# Swaps in a minibinder against a bacterial DUF6265 protein

The target was a bacterial DUF6265 domain-containing protein.

Target sequence: MIVLLSAVNACTESKIDNFSFLEGIWKVENKELYESWEKTDSVTLSGSGYKMVNGKKMIHEQLTLTFTDSSVIYAAQVMDQNEGKAIPFTLNSSEKDVISFENPKHDFPQKIQYNQVHADTLLVNVLGSDNKGFSLKLIRVHR

Starting binder: MTKEEMEKQILELGNSFGIPWVAFLALIGADDDDDDEVDLSNLTADEIDTIKELLSKRPGVDEKDIDEFFASL

Structure prediction before any mutation:
Amino acid sequence: MIVLLSAVNACTESKIDNFSFLEGIWKVENKELYESWEKTDSVTLSGSGYKMVNGKKMIHEQLTLTFTDSSVIYAAQVMDQNEGKAIPFTLNSSEKDVISFENPKHDFPQKIQYNQVHADTLLVNVLGSDNKGFSLKLIRVHR
Amino acid sequence: MTKEEMEKQILELGNSFGIPWVAFLALIGADDDDDDEVDLSNLTADEIDTIKELLSKRPGVDEKDIDEFFASL
Repeated sequence: MIVLLSAVNACTESKIDNFSFLEGIWKVENKELYESWEKTDSVTLSGSGYKMVNGKKMIHEQLTLTFTDSSVIYAAQVMDQNEGKAIPFTLNSSEKDVISFENPKHDFPQKIQYNQVHADTLLVNVLGSDNKGFSLKLIRVHR
Repeated sequence: MTKEEMEKQILELGNSFGIPWVAFLALIGADDDDDDEVDLSNLTADEIDTIKELLSKRPGVDEKDIDEFFASL
């Protein structure tokens, strides 16, 4: 018995599904600082960076992951400071140990990396050309 | 420039260069209240160097301002 499935359809559907772990609300430990992600259509994850002040969500930054046939593009745009275009970072699919969005022409950062180190723990790396920079640990909110 | 003015410059770094804003605020110990204080006491030398480099790219912030601020910590 051999079941032959169309590889094209499986590959297309699995690209964004490989990022489904990102969906939800993530919080900096002991701070009211959050990053949230949701799937907004078949080729887009939309996120936001925000803080909670007196129960109100104060959105500071909009984030997107856009899935095309050939690439995944990460972009961040700061709310109320739309002084220029968002800087895009392209998924390095050759990097197998971490999800790495890269822009080698940018001075800093050149890499923004997301690494799920545990089901409820996300490590975000922000790196320059020498792989120096900083990291952030986010904890999933289950509410 | 004053300590308070430099702290505002540091806070505003999270608004530029495509840096994830939440990651940067957590790095600099920014609080969820409105007092505009930063806490750089737990940063590594590489993290401090990264902040200094980013500050040097801001208009109106010169190396003397940066050196004086970090010497005062």

All structures and binding effects described here were computed, and none was measured.

## 1. S16→A

The swap S16→A, in the binder's first helix, was predicted to strengthen binding. Neither side chain kept a lasting contact with the target. Alanine favors helices more than serine does, so it may have steadied the binder itself. Binder I19 and A23 also reached target F134, while a few other contacts dropped away. This mutant became the current lead.

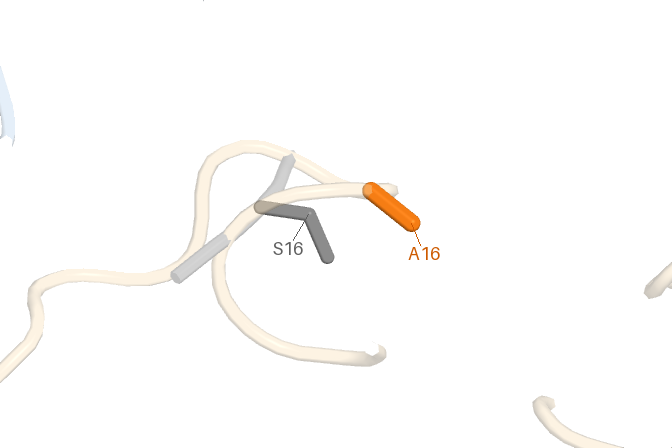
S16→A, with no target residue near enough to draw; close-ups show old side chains in gray, new ones in orange and target residues in blue. These views use one predicted model apiece and draw its polar contacts as dashes; the text follows the consensus of the predictions, so the two can differ.

## 2. V22→I and I51→L

Pairing V22→I in helix 2 with I51→L in helix 3 left predicted binding about the same. Valine lay against target G49, and the longer isoleucine also reached target L33 and Y50, with no evident benefit. Binder position 51 stayed off the interface. The current lead was kept.

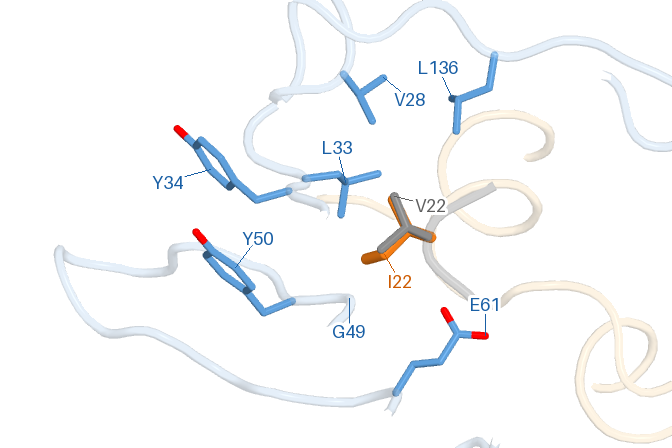
V22→I with target L33, G49 and Y50.

## 3. L27→A and D31→Y

With L27→A in helix 2 and D31→Y in the following loop, the binder was predicted to bind more weakly. Alanine still met target F134, and tyrosine kept aspartate's contacts with target K31 and L33. Binder I19 and A23 lost F134, however, as F24 and T50 gained it. Less hydrophobic cover at 27 or the lost charge beside a lysine could have mattered. Neither swap was kept.

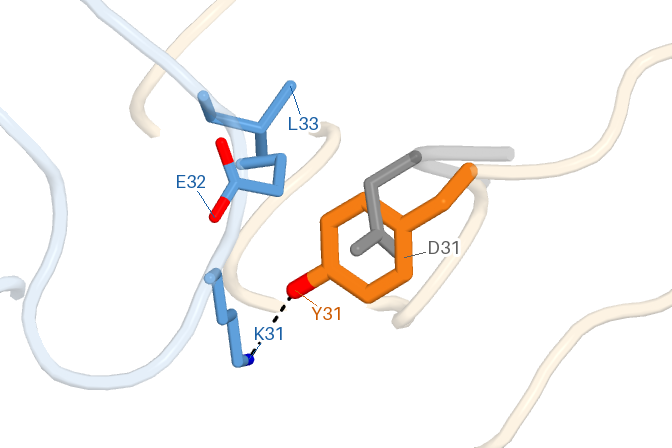
D31→Y with target K31, E32 and L33.

## 4. L54→Y and K57→E

Two helix 3 swaps, L54→Y and K57→E, were predicted to weaken binding sharply. Tyrosine rested on target F108 as leucine had. K57 had formed a salt bridge with target D107, whereas glutamate put a negative charge beside that aspartate. Repulsion was a plausible cause, though the bulkier tyrosine could also have contributed. The current lead stood.

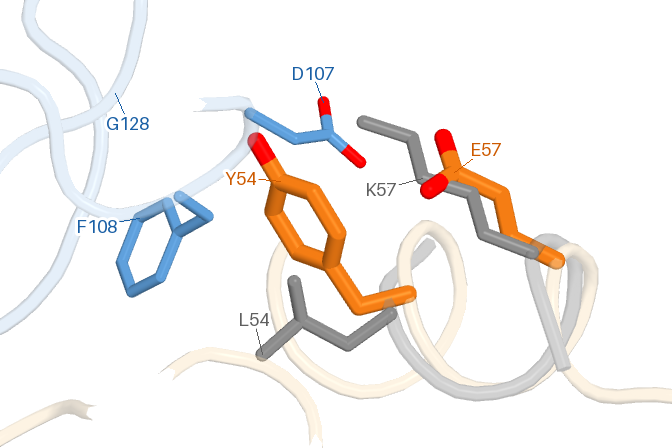
L54→Y and K57→E with target D107 and F108.

## 5. P20→M and D35→V

The mutant with the loop swaps P20→M and D35→V was predicted to bind more weakly. Proline had nestled against target Y74 and I112. Methionine kept I112, reached target V126 and made a backbone hydrogen bond to target E61, while valine gave up D35's salt bridge to target K51. Losing either that bridge or proline's rigidity might explain the result, and both swaps were dropped.

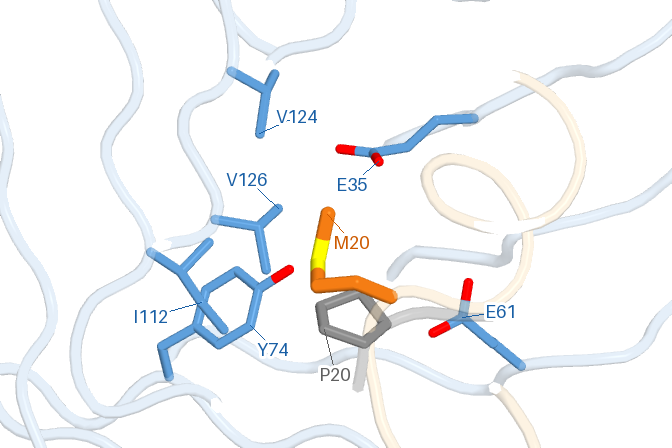
P20→M with target E61, Y74, I112 and V126.

## 6. L54→I

On its own, L54→I in helix 3 was predicted to weaken binding greatly. Both isomers touched target F108, so that contact alone did not explain the loss. Isoleucine branches closer to the backbone, which may have fitted the helix or the aromatic ring poorly. Together with the tyrosine mutant, this suggested a preference for leucine's particular shape. L54 stayed.

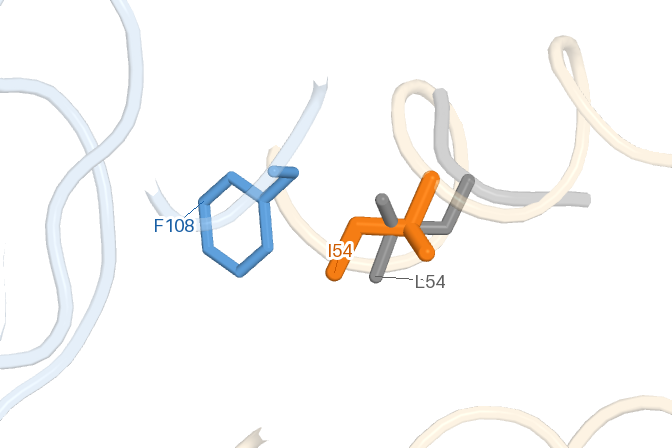
L54→I with target F108.

## 7. I19→K and K57→Y

Combining I19→K, in the loop before helix 2, with K57→Y in helix 3 gave much weaker predicted binding. Isoleucine had contacted target F108 and F134, but lysine left both rings for target A76. Tyrosine lost the salt bridge to target D107, and binder W21 lost target G49, Y50 and K51. A charge probably suited the hydrophobic site at 19 poorly, although its effect was not isolated. The mutant was discarded.

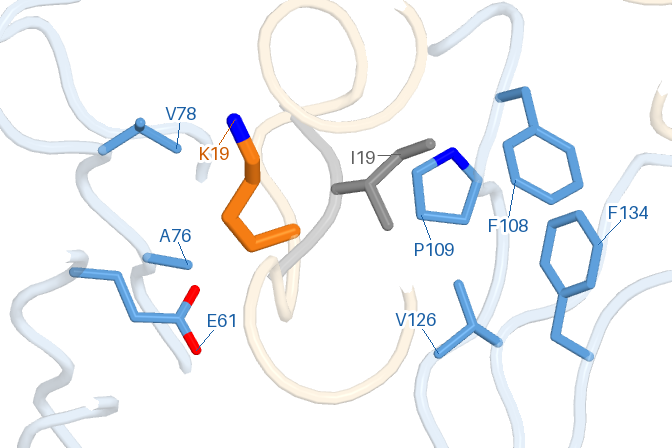
I19→K with target A76, F108 and F134.

## 8. P20→D and D33→T

Binding was predicted to weaken with the loop swaps P20→D and D33→T. Aspartate gave up proline's contacts with target Y74 and I112 and sat near the acidic target residues E35 and E61, where repulsion was likely. Threonine lost D33's hydrogen bond to target N54 and only grazed target V53. Either could have hurt, and neither was carried forward.

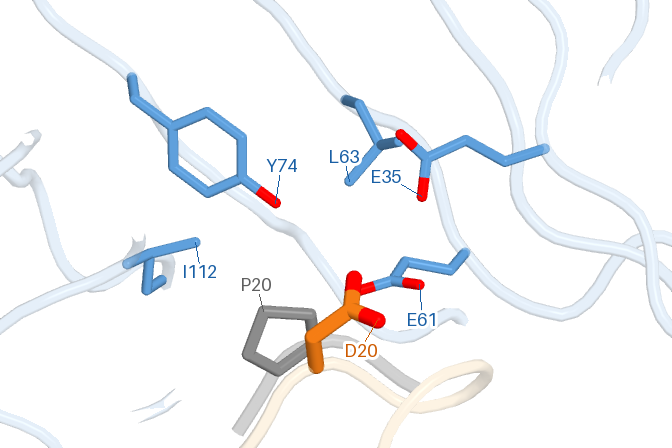
P20→D with target E35, E61, Y74 and I112.

## 9. L27→A

Tested alone, L27→A in helix 2 was predicted to weaken binding. Alanine still touched target F134, but binder I19 and A23 lost that ring, as in mutant 3. Leucine's larger surface probably helped organize the packing there, and its removal could account for the earlier result without D31→Y. The current lead kept L27.

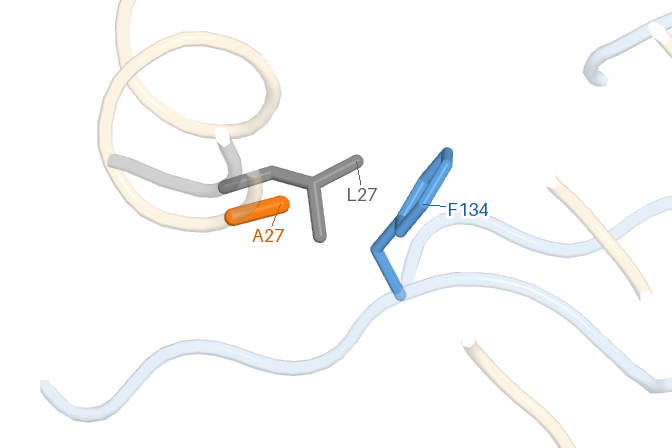
L27→A with target F134.

## 10. F24→V and D31→L

The mutant carrying F24→V in helix 2 and D31→L in the following loop was predicted to bind far more weakly. F24 had only brushed target F134, and valine made no lasting contact. Leucine lost D31's contacts with target K31 and L33 and just skimmed target K51. The binder also settled differently on the target, which made blame hard to assign. Both swaps were rejected.

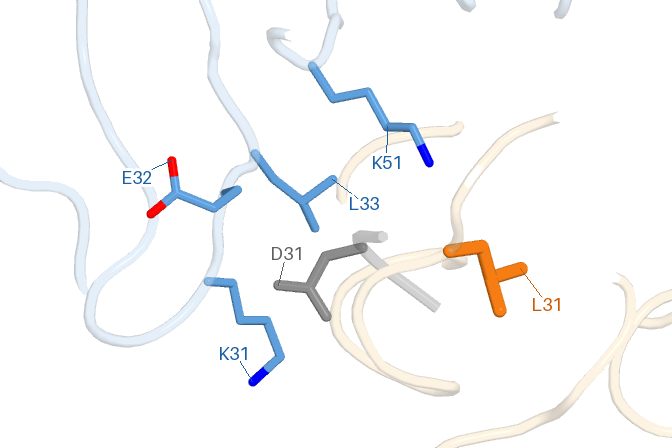
D31→L with target K31, L33 and K51.

## 11. F24→I

A single helix 2 swap, F24→I, was predicted to weaken binding severely. Both side chains made only glancing contact with target F134, while binder I19 lost F134 and A26 lost target K31. Since the valine mutant had also fared badly, the phenylalanine may have supported the binder's own core and positioned its neighbors. F24 was retained.

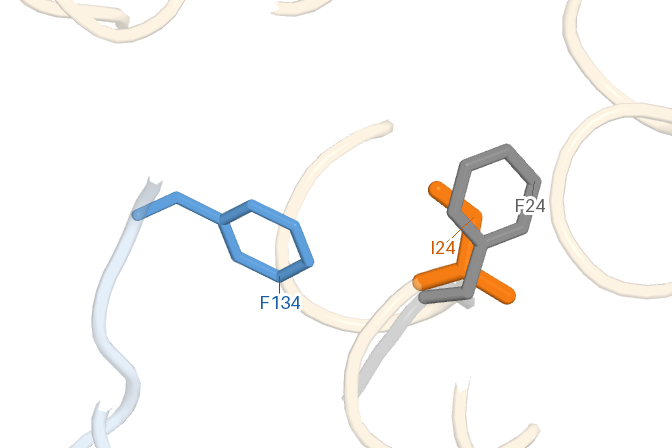
F24→I with target F134.

## 12. D31→N and T50→I

Predicted binding was essentially unchanged by D31→N in the loop after helix 2 together with T50→I in helix 3. Asparagine let go of target K31 and L33, while isoleucine kept threonine's contact with target F108 and added G133. Both swaps may have been harmless, or their effects may have cancelled. The current lead remained.

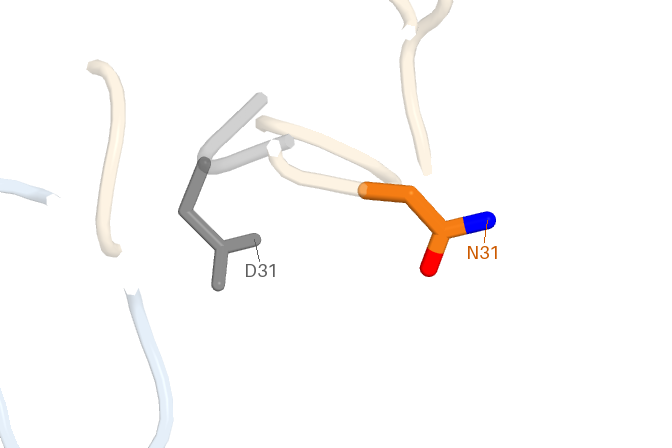
D31→N, with the old binder overlaid on the new pose and no target residue near enough to draw.

## 13. F17→N and V22→F

Together, F17→N in helix 1 and V22→F in helix 2 were predicted to weaken binding markedly. Asparagine preserved the backbone hydrogen bond to target H106 but lost the contact with target F108. The new phenylalanine left target G49 for V28, E35, L136 and L138. Its bulk may have disturbed the seating of helix 2, since binder A23 and A26 also lost contacts. Neither swap was adopted.

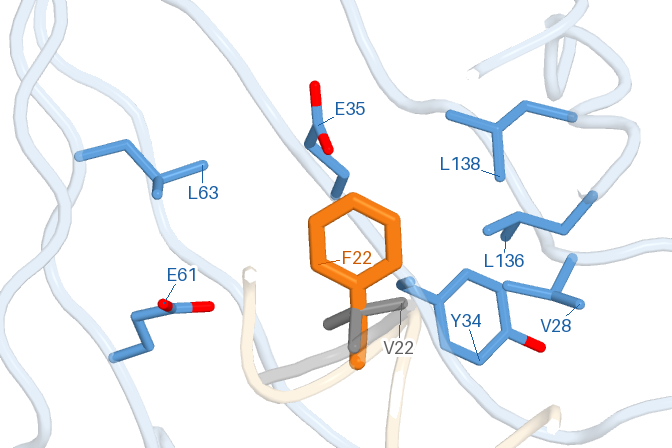
V22→F with target V28, E35, L136 and L138.

## 14. L25→N and D62→S

With L25→N in helix 2 and D62→S in a loop away from the interface, the binder was predicted to bind more tightly. Leucine had leaned on target L33, whereas asparagine only brushed K31 and L33. Binder V22 gained a backbone hydrogen bond to target E61, and A26 moved from target K31 to V28 and L136. Helix 2 may have settled more favorably, but neither swap could be credited alone. This mutant became the current lead.

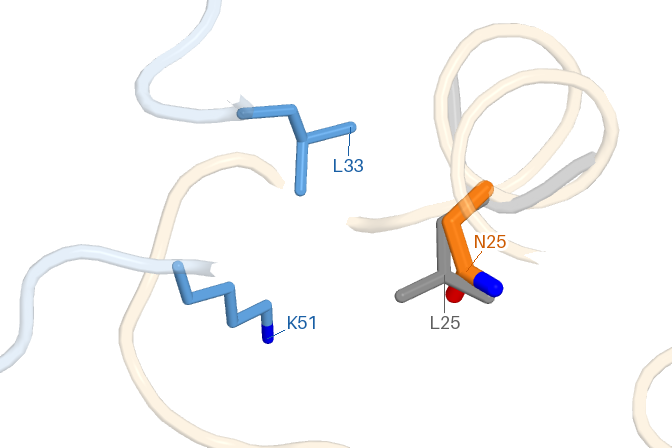
L25→N with target L33 and K51.

## 15. E47→K and E53→F

The helix 3 swaps E47→K and E53→F were predicted to strengthen binding. Lysine lay along target F134 as glutamate had, and position 53 stayed clear of the target. Binder D46 gained contact with F134 and a hydrogen bond to the backbone of target S135. Removing acidic residues may have eased repulsion within this very acidic binder. Binder K57 lost its salt bridge to target D107, so that bridge was apparently dispensable here. The mutant took over as the current lead.

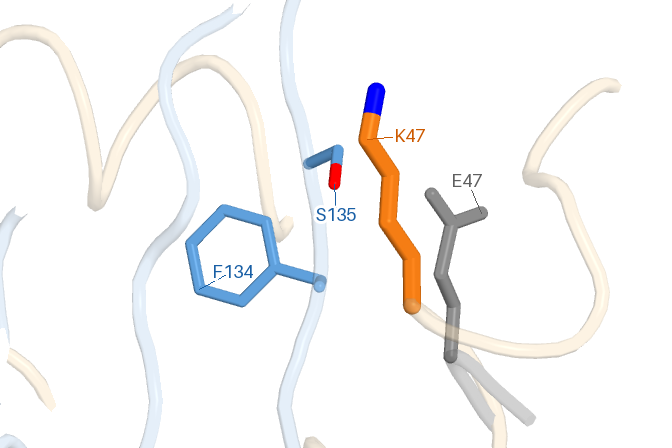
E47→K with target F134 and S135.

## 16. P20→H and D32→W

Much weaker binding was predicted for the loop swaps P20→H and D32→W. Histidine traded proline's contacts with target A76 and I112 for V124 and hydrogen bonds to E35 and Y114. Tryptophan lay against target K51, where aspartate had met target E32. Binder V22 lost its backbone bond to target E61, suggesting that the larger side chains unsettled the fit. Both were dropped.

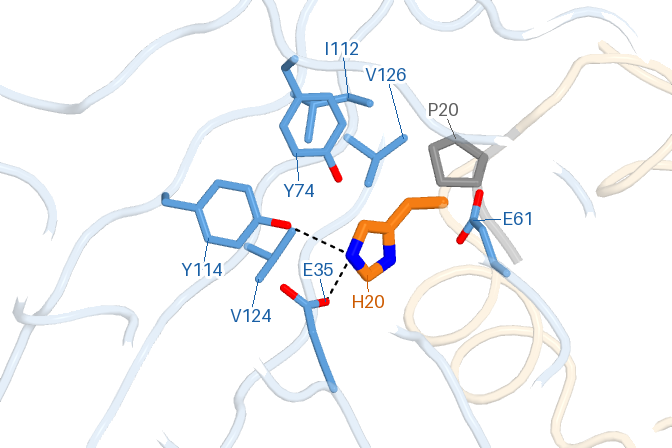
P20→H with target E35, I112, Y114 and V124.

## 17. F17→M and P20→M

The mutant with F17→M in helix 1 and P20→M in the next loop was predicted to bind more weakly. M17 made a backbone hydrogen bond to target H106, which F17 had only grazed along with F108. M20 kept target A76 and I112 and added P109. The contacts did not explain the loss, but every mutant lacking P20 had fared worse, hinting that proline's rigidity mattered. The current lead was unchanged.

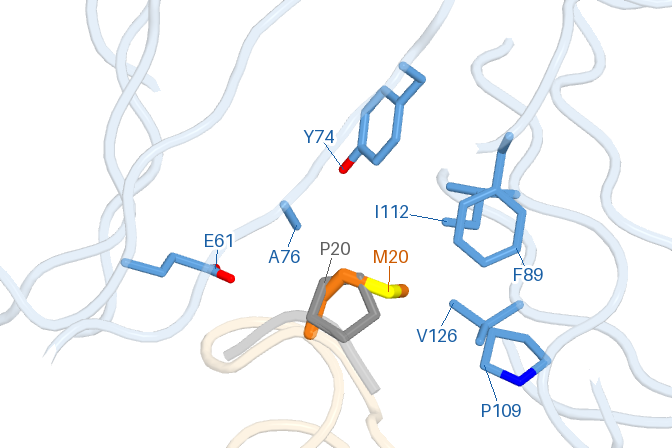
P20→M with target A76, P109 and I112.

## 18. F17→Y and V22→I

Swapping F17→Y in helix 1 and V22→I in helix 2 made little difference to predicted binding. Tyrosine made a backbone hydrogen bond to target H106 and touched D107. Isoleucine kept valine's contacts with target G49 and E61 and added V28, L33 and Y34. As in mutant 2, the extra reach brought no clear gain, and the current lead stayed.

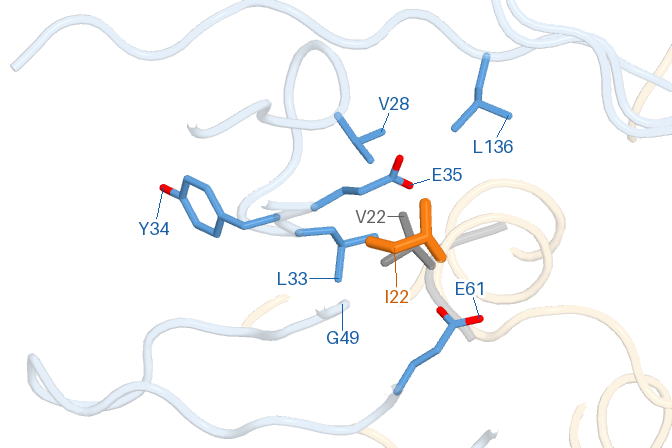
V22→I with target V28, L33, Y34, G49 and E61.

## 19. V22→F and K47→E

V22→F in helix 2, combined with the reversion K47→E in helix 3, was predicted to weaken binding. Phenylalanine abandoned target G49 and the backbone bond to E61, reaching instead toward E35, V124, L136 and L138. Glutamate still met target F134, but binder D46 no longer did. Excess bulk at 22 and the restored negative charge were both plausible causes. Neither swap was kept.

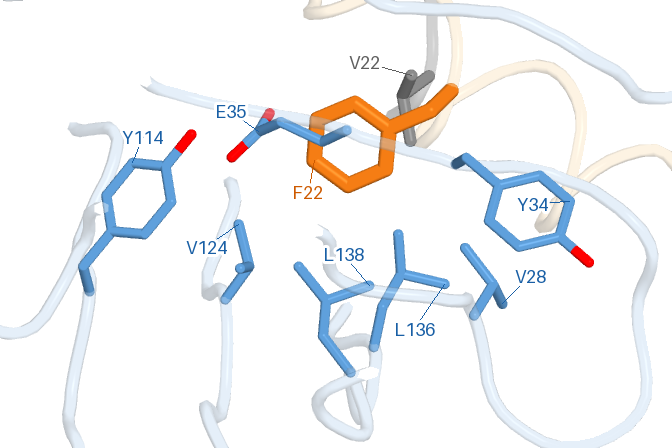
V22→F with target E35, V124, L136 and L138.

## The best design and what the predictions favored

Mutant 15 was the best overall, carrying S16→A, L25→N, E47→K, E53→F and D62→S. It was predicted to bind far more tightly than the starting binder, with a confidently modelled interface.

Final binder: MTKEEMEKQILELGNAFGIPWVAFNALIGADDDDDDEVDLSNLTADKIDTIKFLLSKRPGVSEKDIDEFFASL

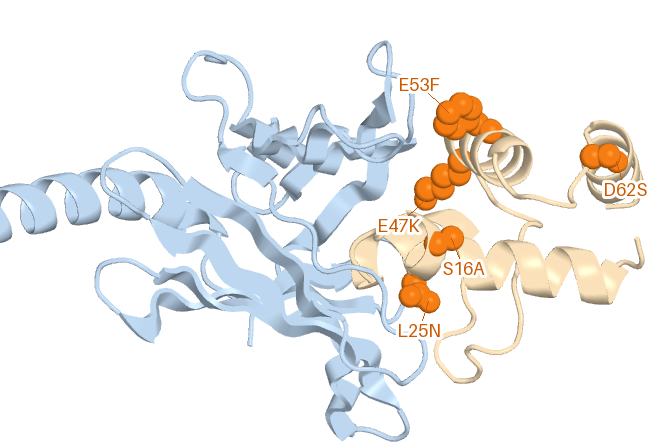
The whole final complex, with the target in pale blue, the binder in pale orange and side chains changed from the start as orange spheres.

The predictions favored a largely hydrophobic interface. Binder W21, never swapped, lay across target L33, G49 to K51, H60, E61 and V78, and the backbones of W21 and V22 bonded to E61. Proline at 20, against target A76 and I112, was preferred to methionine, aspartate or histidine, and valine or isoleucine at 22 to phenylalanine, though all these comparisons involved paired swaps.

Target F108 was met by binder I19, T50 and L54, and target F134 by binder L27, D46, K47 and T50. Single swaps supported leucine at 27 and 54, phenylalanine at 24 and alanine at 16. At the edge, binder D35 paired with target K51, and polar N25 was accommodated beside target L33.

The predictions argued against shrinking 24 or 27 and against reshaping 54. Less directly, they disfavored a charge at 19 and acidic side chains facing target E35, E61 or D107. They favored preserving the hydrophobic anchors and tuning the positions around them.